User: The target is the thyroglobulin type-1 domain of human thyroglobulin: PTTCEKSRTSGLLSSWKQARSQENPSPKDLFVPACLETGEYARLQASGAGTWCVDPASGEELRPGSSSSAQC

The starting antibody Fv, numbered sequentially along each chain (H: heavy, L: light, target residues unprefixed), is: VH: EVQLVESGGGLVKPGGSLRLSCAASGFTFSYFSMHWVRQTPEKRLEWVATISKDGSSTYFPDSVKGRFTISRDNAKNSLYLQMNSLRAEDTAVYYCARNVELRGYPGLYDMDVWGQGTTVTVSS VL: DIVMTQTPLSLSVTPGQPASISCKSSQRLLPLYGLILLNWYLQKPGQSPQLLIYYALYRDSGVPDRFSGSGSGTDFTLKISRVEAEDVGVYYCMQTSKSPFTFGGGTKVEIK

Structure prediction before any mutation:
Amino acid sequence: PTTCEKSRTSGLLSSWKQARSQENPSPKDLFVPACLETGEYARLQASGAGTWCVDPASGEELRPGSSSSAQC
Amino acid sequence: EVQLVESGGGLVKPGGSLRLSCAASGFTFSYFSMHWVRQTPEKRLEWVATISKDGSSTYFPDSVKGRFTISRDNAKNSLYLQMNSLRAEDTAVYYCARNVELRGYPGLYDMDVWGQGTTVTVSS
Amino acid sequence: DIVMTQTPLSLSVTPGQPASISCKSSQRLLPLYGLILLNWYLQKPGQSPQLLIYYALYRDSGVPDRFSGSGSGTDFTLKISRVEAEDVGVYYCMQTSKSPFTFGGGTKVEIK
Repeated sequence: PTTCEKSRTSGLLSSWKQARSQENPSPKDLFVPACLETGEYARLQASGAGTWCVDPASGEELRPGSSSSAQC
Repeated sequence: EVQLVESGGGLVKPGGSLRLSCAASGFTFSYFSMHWVRQTPEKRLEWVATISKDGSSTYFPDSVKGRFTISRDNAKNSLYLQMNSLRAEDTAVYYCARNVELRGYPGLYDMDVWGQGTTVTVSS
Repeated sequence: DIVMTQTPLSLSVTPGQPASISCKSSQRLLPLYGLILLNWYLQKPGQSPQLLIYYALYRDSGVPDRFSGSGSGTDFTLKISRVEAEDVGVYYCMQTSKSPFTFGGGTKVEIK
């Protein structure tokens, strides 16, 4: 499995535990990385807090202030 | 307290109809996919129906497809199973069950909370 | 349809001894998002089923750590390291890898 796929599995399990706790978590607090069918990160990532662009190979956020919203 | 309570079971003749209800409380119903699972007199468990959290997708095994309809009312925290053209083999205890639905990740079903069940008997 | 076969059909265990329950699928259960779509449930006498292990490996909240799940592909195992009186009942595995979702036939665990 790729770095994105491992991170996705870890994020899903964390989200599952949080969502199934006796608290009522907001869906916006849950983050699971998006992976392409190739296993790389999708360029556009999203959570309940917003969206940002990442490098497909590493998953690192592209520089703040770039025009990434138009180019993701 | 997370709770699911089924109702509407009873005795019905073959070819008849019944509508089951499942009342949910203690959690945000609209975040959860919902399921019906039945247990036969021989104690076998059989999946019967699934509905997505917004009601847009429904799924059934061939054994009930076309005869059963699943629906939900998120404003009333309620899940329903309409059973038509009932047969003797539909005799079972019917349970509702939930699982949280994470956006973008369909197909993950743990069925973590089940109700107490309601008994349906189909007999001449 | 994927047929889930559980062995043994029943198991009589001395308190404090380990127990192992096998669940075999007629086809490989392909992972989804890295998760194995096989769950284990316990139905205690007179009760509805309750989730024990989800996605083959993970204990549900409140499930004691004496319960563990393992396996992949077609072969899955539930182990109880020390059986206690409250563990009696019928254990079921369930796959949701392919529609229709199917359960094993159950394994009855009792104390002797």

Reply: Every structure and effect described here is a computed prediction, not a measurement.

User: Characterise the binding outcome of H:L102Y with H:D110G.

Reply: Predicted binding is impaired. Both substitutions lie in CDR-H3, but neither the starting design nor this mutant settles into a reliable pose, so contacts cannot explain the drop. The starting design remains the parent sequence.

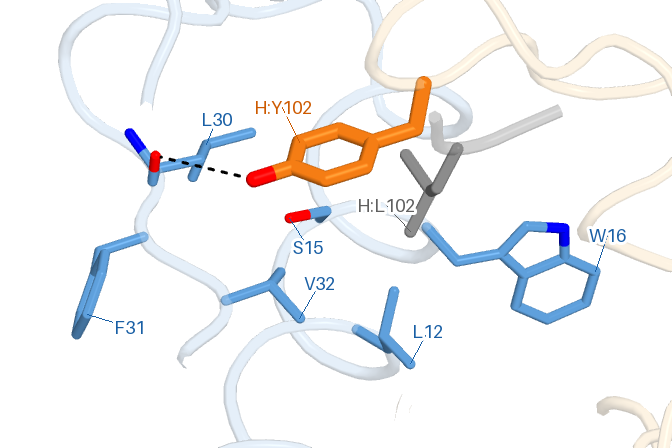
H:L102Y near target L12, S15, W16 and L30, with the old side chain gray, the new one orange and target residues blue. Throughout, dashed lines are the polar contacts of just the one model drawn; the description keeps to bonds found in a majority of the models.

User: Tell me whether H:D110V with L:G34L improves affinity.

Reply: Yes, predicted affinity improves, and a defined pose appears. H:V110 rests against W16, while L:L34 in CDR-L1 meets P1, E5, K6 and T9. Valine plausibly suits the tryptophan ring better than a charged aspartate, and leucine offers packing surface that glycine lacks, though this mutant cannot separate the two. Both enter the parent sequence.

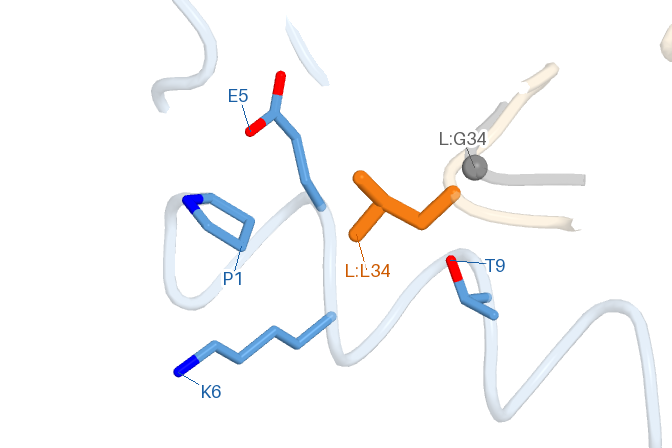
L:G34L beside target P1, E5, K6 and T9.

User: Predict the effect of L:K98E with L:S99T on complex formation.

Reply: Complex formation is predicted to be slightly favoured. Neither CDR-L3 position touches the target consistently, before or after, so contacts do not account for the small gain from this charge reversal and added methyl group. Both substitutions are carried forward.

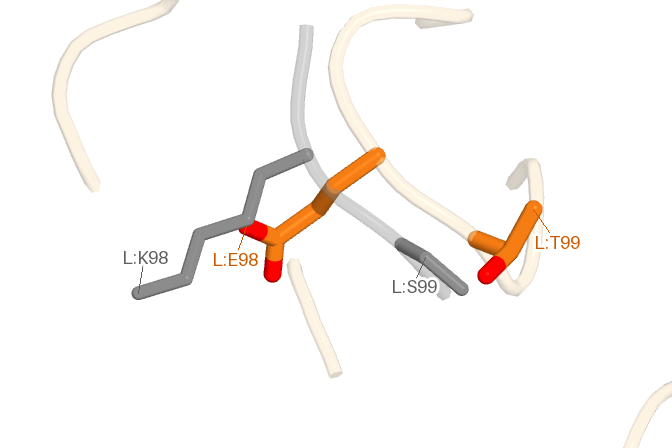
L:K98E and L:S99T, with no target residue close enough to draw.

User: Would the H:L102I, L:Y54L mutant be preferred over the parent sequence?

Reply: No; neither is predicted to bind better. H:I102 keeps S15 and W16 and adds L12, and framework residue L:L54 meets W16 as the tyrosine does. H:T28 and H:Y31 gain Q22, but H:Y105 leaves R8 and L:Y33 loses T9 and L12. These changes may cancel, and the parent sequence stays.

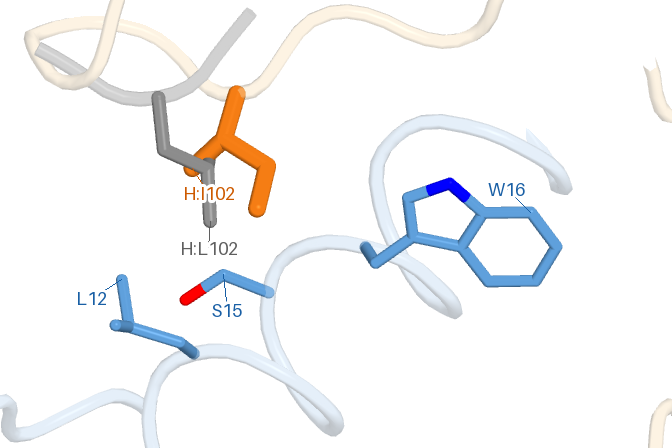
H:L102I with target L12, S15 and W16.

User: Characterise the binding outcome of H:R98D with L:Y33K.

Reply: Predicted binding is greatly impaired, and no dependable pose remains. In the parent sequence, H:R98 in CDR-H3 sits near the like-charged R20, so an aspartate might look attractive. L:Y33 in CDR-L1, however, makes a backbone hydrogen bond with T9 and lies against L12, a surface lysine may suit poorly. Either substitution could be responsible, and neither is kept.

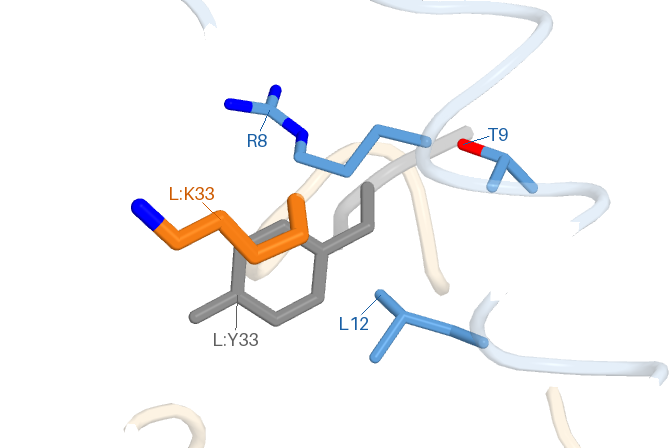
L:Y33K with target R8, T9 and L12.

User: Does combining H:Y31S, H:K53S and H:R103K improve affinity?

Reply: No, predicted affinity is steady. In CDR-H1, H:Y31 gives up its packing against N24, and the smaller serine only grazes P25. H:T28 gains P25 and L:Y33 gains R8, perhaps compensating. The other two positions, in CDR-H2 and CDR-H3, have no lasting contact either way. The parent sequence is retained.

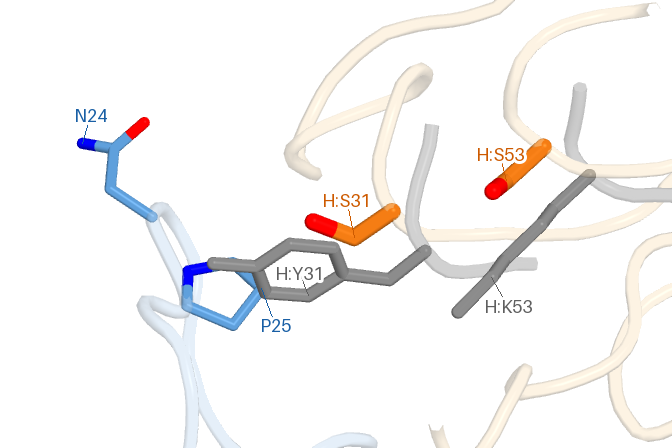
H:Y31S and H:K53S with target N24 and P25.

User: Predict how L:Y33D with L:Y58F affects complex formation.

Reply: It is predicted to be strongly disfavoured, with no reliable pose, so both are dropped. Aspartate puts a charge where L:Y33 lies against the nonpolar L12. L:Y58F, in CDR-L2, removes only the hydroxyl from a residue resting on L13. The first is the harsher change chemically, but its effect is not isolated.

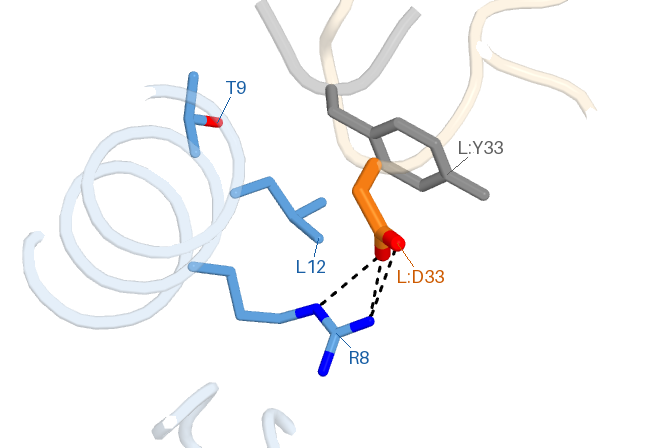
L:Y33D with target R8, T9 and L12.

User: Would L:Y58L with L:D60W engage the target better than the parent sequence?

Reply: No, the parent sequence is predicted to bind far better, and the mutant cannot be placed with confidence. These CDR-L2 substitutions remove the aromatic ring on L13 and the carboxylate that forms a salt bridge with R20. Tryptophan cannot replace that charge pairing, although either loss may matter.

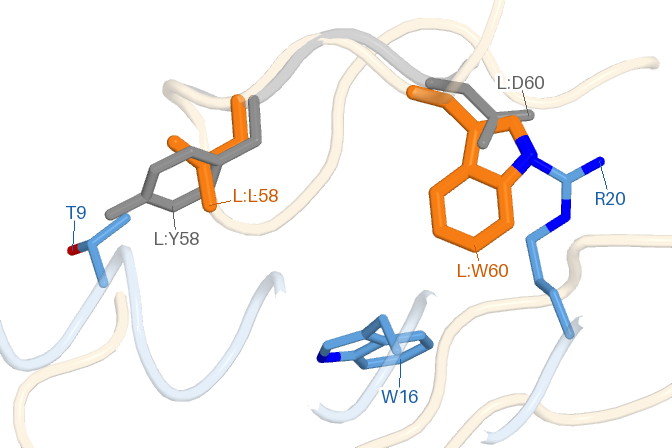
L:D60W and L:Y58L with target T9, W16 and R20, the old binder overlaid on the new pose.

User: Characterise the binding outcome of H:L108I with L:L34Y.

Reply: Predicted binding is unchanged, although the pose shifts. L:Y34 trades leucine's contacts with P1, E5, K6 and T9 for packing against A34, L44 and A46, plus backbone-mediated hydrogen bonds with R8 and L44. H:L108I loses a faint touch on L12. CDR-H1 gains Q22 and R20, while H:V100 leaves A19 and H:Y105 leaves R8 and L12. The exchange appears even, and the parent sequence stays.

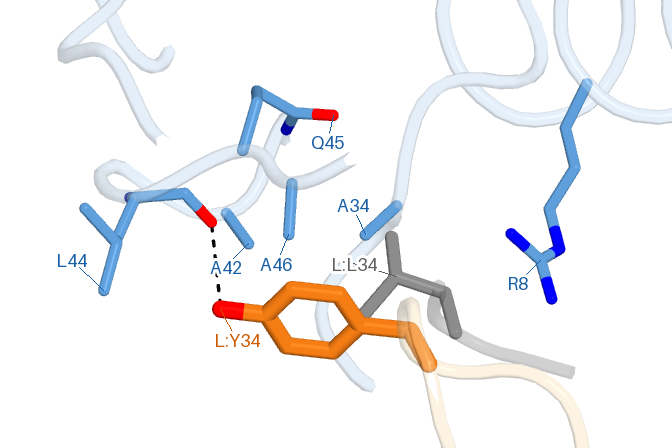
L:L34Y with target R8, A34, L44 and A46, the old binder overlaid on the new pose.

User: Tell me whether H:V110D with L:L34G improves affinity.

Reply: No, predicted affinity drops sharply. Restoring both starting residues removes valine from W16 and leucine from the target's N-terminal stretch, and the pose becomes uncertain again. At least one of these side chains seems to anchor the complex, and the parent sequence keeps both.

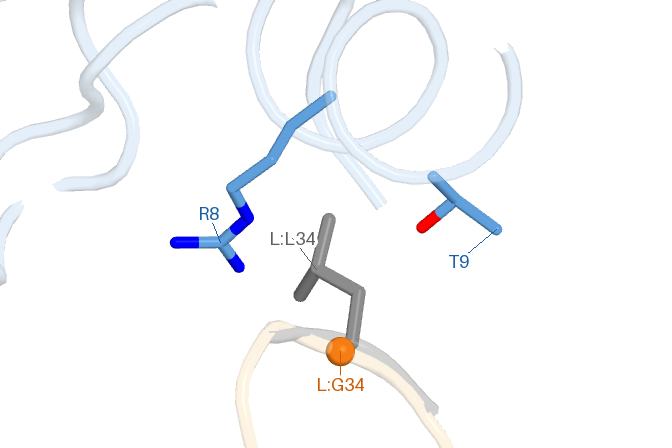
L:L34G with target R8 and T9, the old binder overlaid on the new pose.

User: Predict the effect of H:R103K, H:Y109D and L:L34G on complex formation.

Reply: They are predicted to leave it unaffected, and none is kept. L:G34 only brushes R8 and T9, H:K103 grazes P27, and position H:109 still has no regular contact. H:T28 and H:Y31 gain E23, while H:V100 loses A19, H:Y105 loses R8 and L:Y33 loses its T9 hydrogen bond. Since glycine is tolerated here with H:V110 present, the valine is probably the more important anchor.

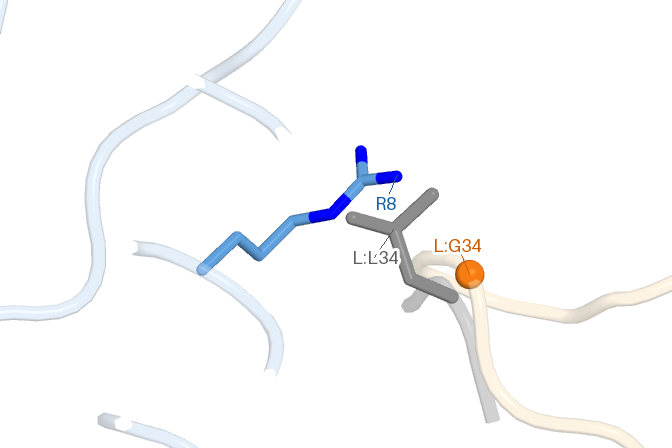
L:L34G with target R8, the old binder overlaid on the new pose.

User: Would the H:S52N, H:K53S, H:N99S mutant be preferred over the parent sequence?

Reply: Yes, it is predicted to bind better, and it becomes the parent sequence. The two CDR-H2 positions make no persistent contact, and H:N99S in CDR-H3 gives up a marginal one with W16. Elsewhere, H:L108 now packs against L12 and L:Y33 against R8. The benefit may be indirect, through loop positioning, and cannot be assigned to one substitution.

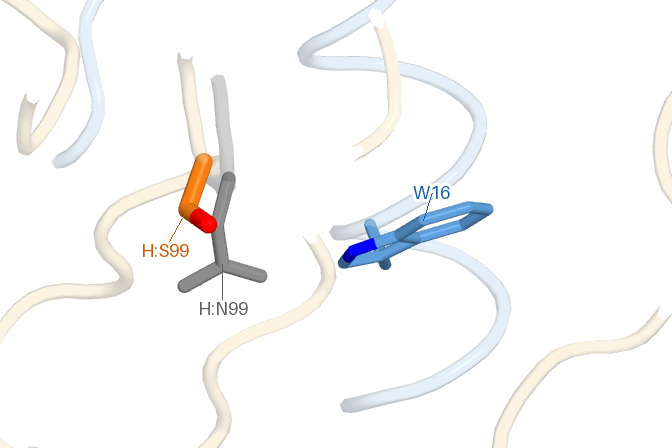
H:N99S beside target W16.

User: Characterise the binding outcome of H:Y31E with H:V110Q.

Reply: Predicted binding is impaired. H:Y31 lies along N24 to P27, whereas glutamate hydrogen-bonds to S26, touches P27 and forms a salt bridge with K28. H:Q110 still meets W16, but with a polar side chain. Nearby heavy-chain residues gain P27, while H:V100 loses R20 and L:Y55 loses L13. The new contacts apparently do not repay the disturbed packing, so neither substitution is kept.

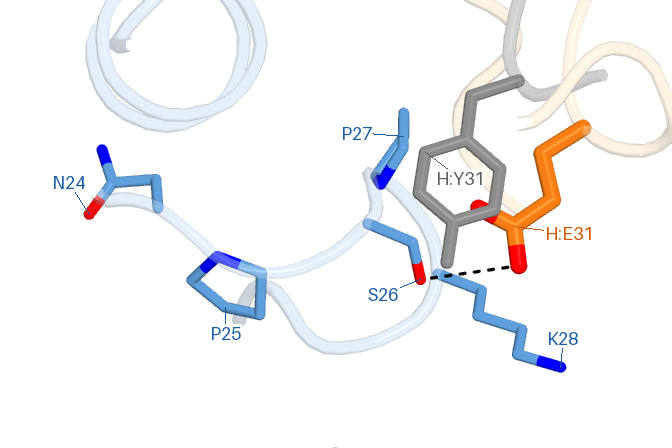
H:Y31E with target N24 through K28.

User: Does H:L102Y with H:Y105F improve affinity?

Reply: No, predicted affinity drops, and the parent sequence stays. H:Y102 keeps L12, S15 and W16 and adds a hydrogen bond to the L12 backbone, while H:F105 keeps R8, L12 and V32. However, H:V110 loses W16 and H:V100 loses R20. The larger ring at H:102 may displace CDR-H3, though the missing hydroxyl at H:105 could also contribute.

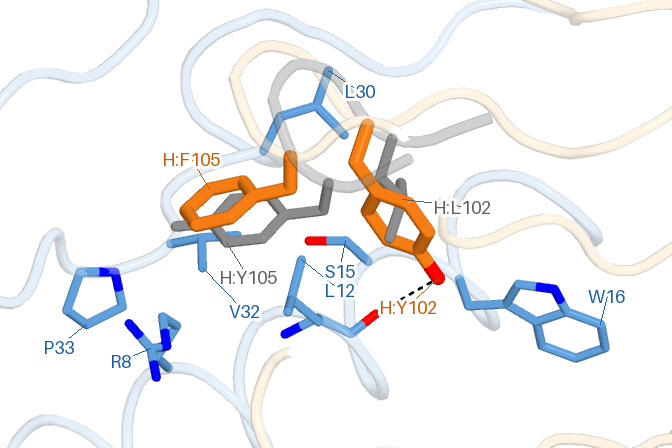
H:Y105F and H:L102Y with target R8, L12, S15, W16 and V32.

User: Predict how L:L34W, L:Y54V and L:Y55W affect complex formation.

Reply: It is predicted to be disfavoured. L:W34 packs against and hydrogen-bonds to E5 but loses leucine's contacts with P1 and T9. L:V54 retains W16, and L:W55 in CDR-L2 adds W16 to L13. Despite gains in CDR-H1, L:Y33 loses R8 and its T9 hydrogen bond, and H:Y105 loses R8. The bulkier rings may unsettle the fit along this helix. None is carried forward.

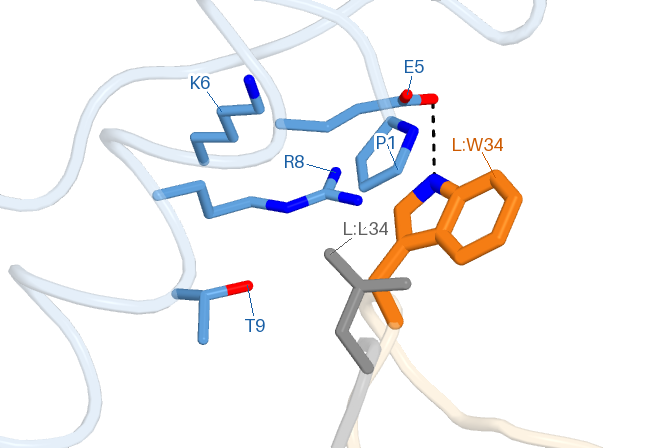
L:L34W with target P1, E5, K6, R8 and T9.

User: Would H:Y31T with L:L34G be preferred over the parent sequence?

Reply: No, the predictions suggest that the parent sequence probably binds better, so it stays. Threonine loses the tyrosine's contacts from N24 to P27, and glycine keeps only a trace of T9. L:Y55 gains W16, but H:L108 leaves L12 and L:Y33 leaves R8. Shrinking both side chains may sacrifice too much packing.

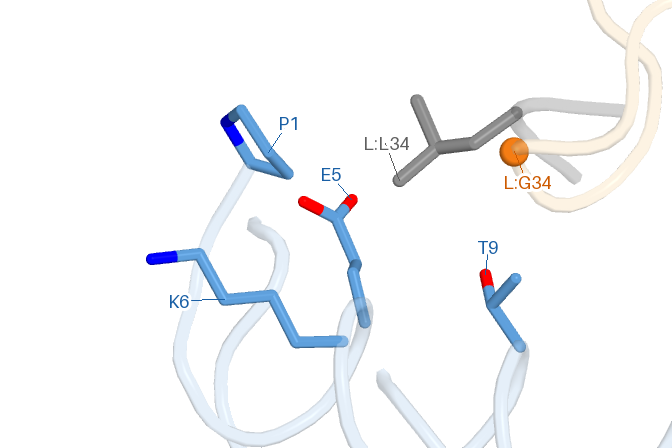
L:L34G with target P1, E5, K6 and T9.

User: Characterise the binding outcome of L:Y33D with L:L35F.

Reply: Predicted binding is severely impaired, with no trustworthy pose, and neither is kept. In the parent sequence, L:Y33 engages R8, T9 and L12, and its neighbour L:L35 covers T9 and L13. Phenylalanine may crowd that spot, but this is the third collapse with a charged residue at L:33, which points towards a need for the tyrosine.

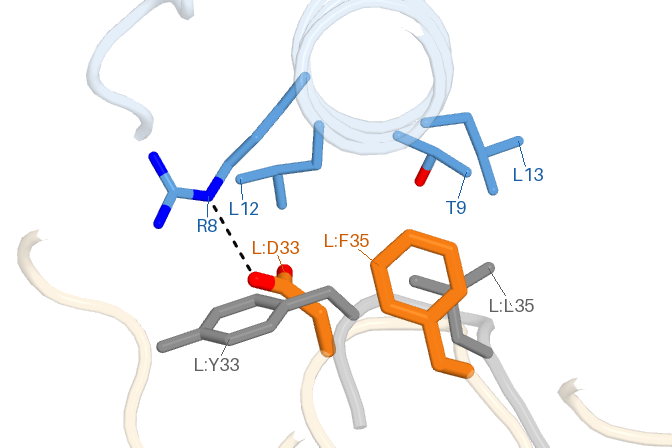
L:L35F and L:Y33D with target R8, T9, L12 and L13.

User: Tell me whether H:Y31S, H:Y109D and L:L34G together improve affinity.

Reply: No, predicted affinity drops, and the parent sequence stays. H:S31 loses N24 to P27, L:G34 scarcely reaches T9, and position H:109 remains unengaged. H:F27 and H:T28 gain Q22, but H:Y105, H:L108 and L:L35 lose R8, L12 and L13, respectively. Each substitution appears in a neutral mutant of an earlier parent sequence, so their costs may accumulate or depend on background.

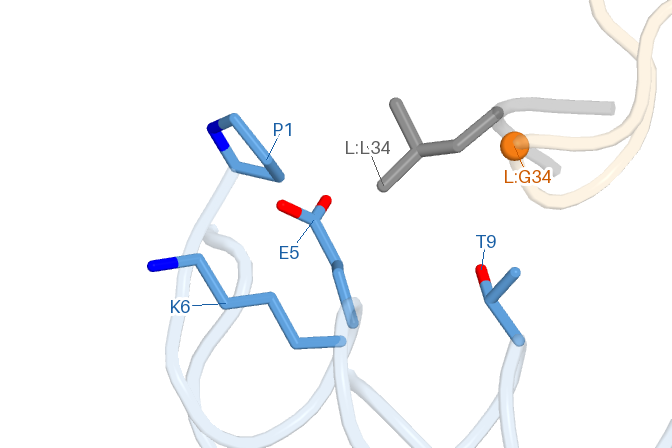
L:L34G near target P1, E5, K6 and T9.

User: Predict the effect of H:R103W with L:Y55I on complex formation.

Reply: It is predicted to be disfavoured. H:W103 extends beyond arginine's contact with K28 to P27, S47 and G48, and other heavy-chain residues gain contacts with N24, V32 and W16. Meanwhile, L:I55 hardly reaches L13, L:Y33 loses its T9 hydrogen bond, and L:L34 loses P1 and T9. The light-chain losses seem to outweigh the heavy-chain gains, and neither substitution is kept.

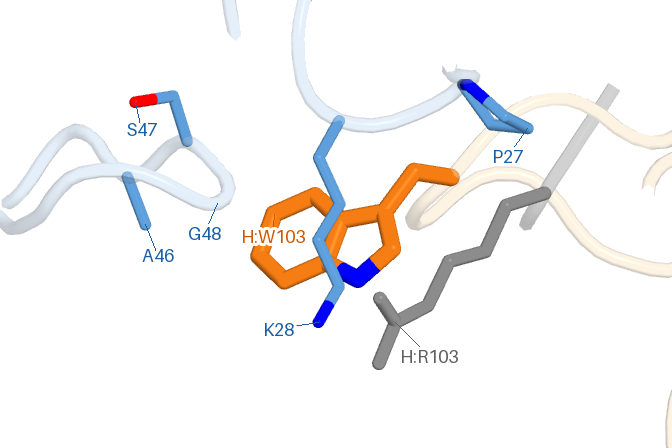
H:R103W with target P27, K28, S47 and G48.

User: Which design is best overall?

Reply: It carries H:S52N, H:K53S, H:N99S, H:D110V, L:G34L, L:K98E and L:S99T. It is predicted to bind far better than the start, with moderate confidence in the interface. Its sequence is: VH: EVQLVESGGGLVKPGGSLRLSCAASGFTFSYFSMHWVRQTPEKRLEWVATINSDGSSTYFPDSVKGRFTISRDNAKNSLYLQMNSLRAEDTAVYYCARSVELRGYPGLYVMDVWGQGTTVTVSS VL: DIVMTQTPLSLSVTPGQPASISCKSSQRLLPLYLLILLNWYLQKPGQSPQLLIYYALYRDSGVPDRFSGSGSGTDFTLKISRVEAEDVGVYYCMQTSETPFTFGGGTKVEIK

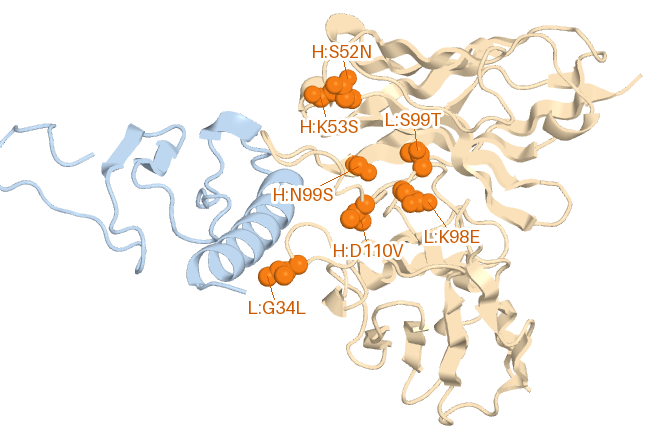
The whole final complex, with the target pale blue, the binder pale orange and side chains that differ from the start as orange spheres.

User: What does this target want from a binder?

Reply: The predictions favour nonpolar and aromatic coverage of the helical surface formed by R8, T9, L12, L13 and W16. In CDR-H3, that means compact H:V110 on W16, supported by aliphatic H:V100, H:L102 and H:L108, with H:Y105 across R8, L12 and V32. The light chain supplies L:Y33 on R8, T9 and L12, leucines L:L34 and L:L35 around T9, L:Y54 on W16, and L:Y55 and L:Y58 on L13. Acidic L:D60 and H:D112 pair with R20, while H:T28 hydrogen-bonds to N24 and H:Y31 covers N24 to P27.

The predictions disfavour mutants that put a charge at L:33, replace H:V110 with a polar residue, enlarge H:L102 to tyrosine, replace L:Y58 and L:D60 together, or shrink both H:Y31 and L:L34. Added tryptophans also fare poorly when their new contacts come with lost ones along the helix. Every mutant combines substitutions, so these preferences for individual positions remain inferences.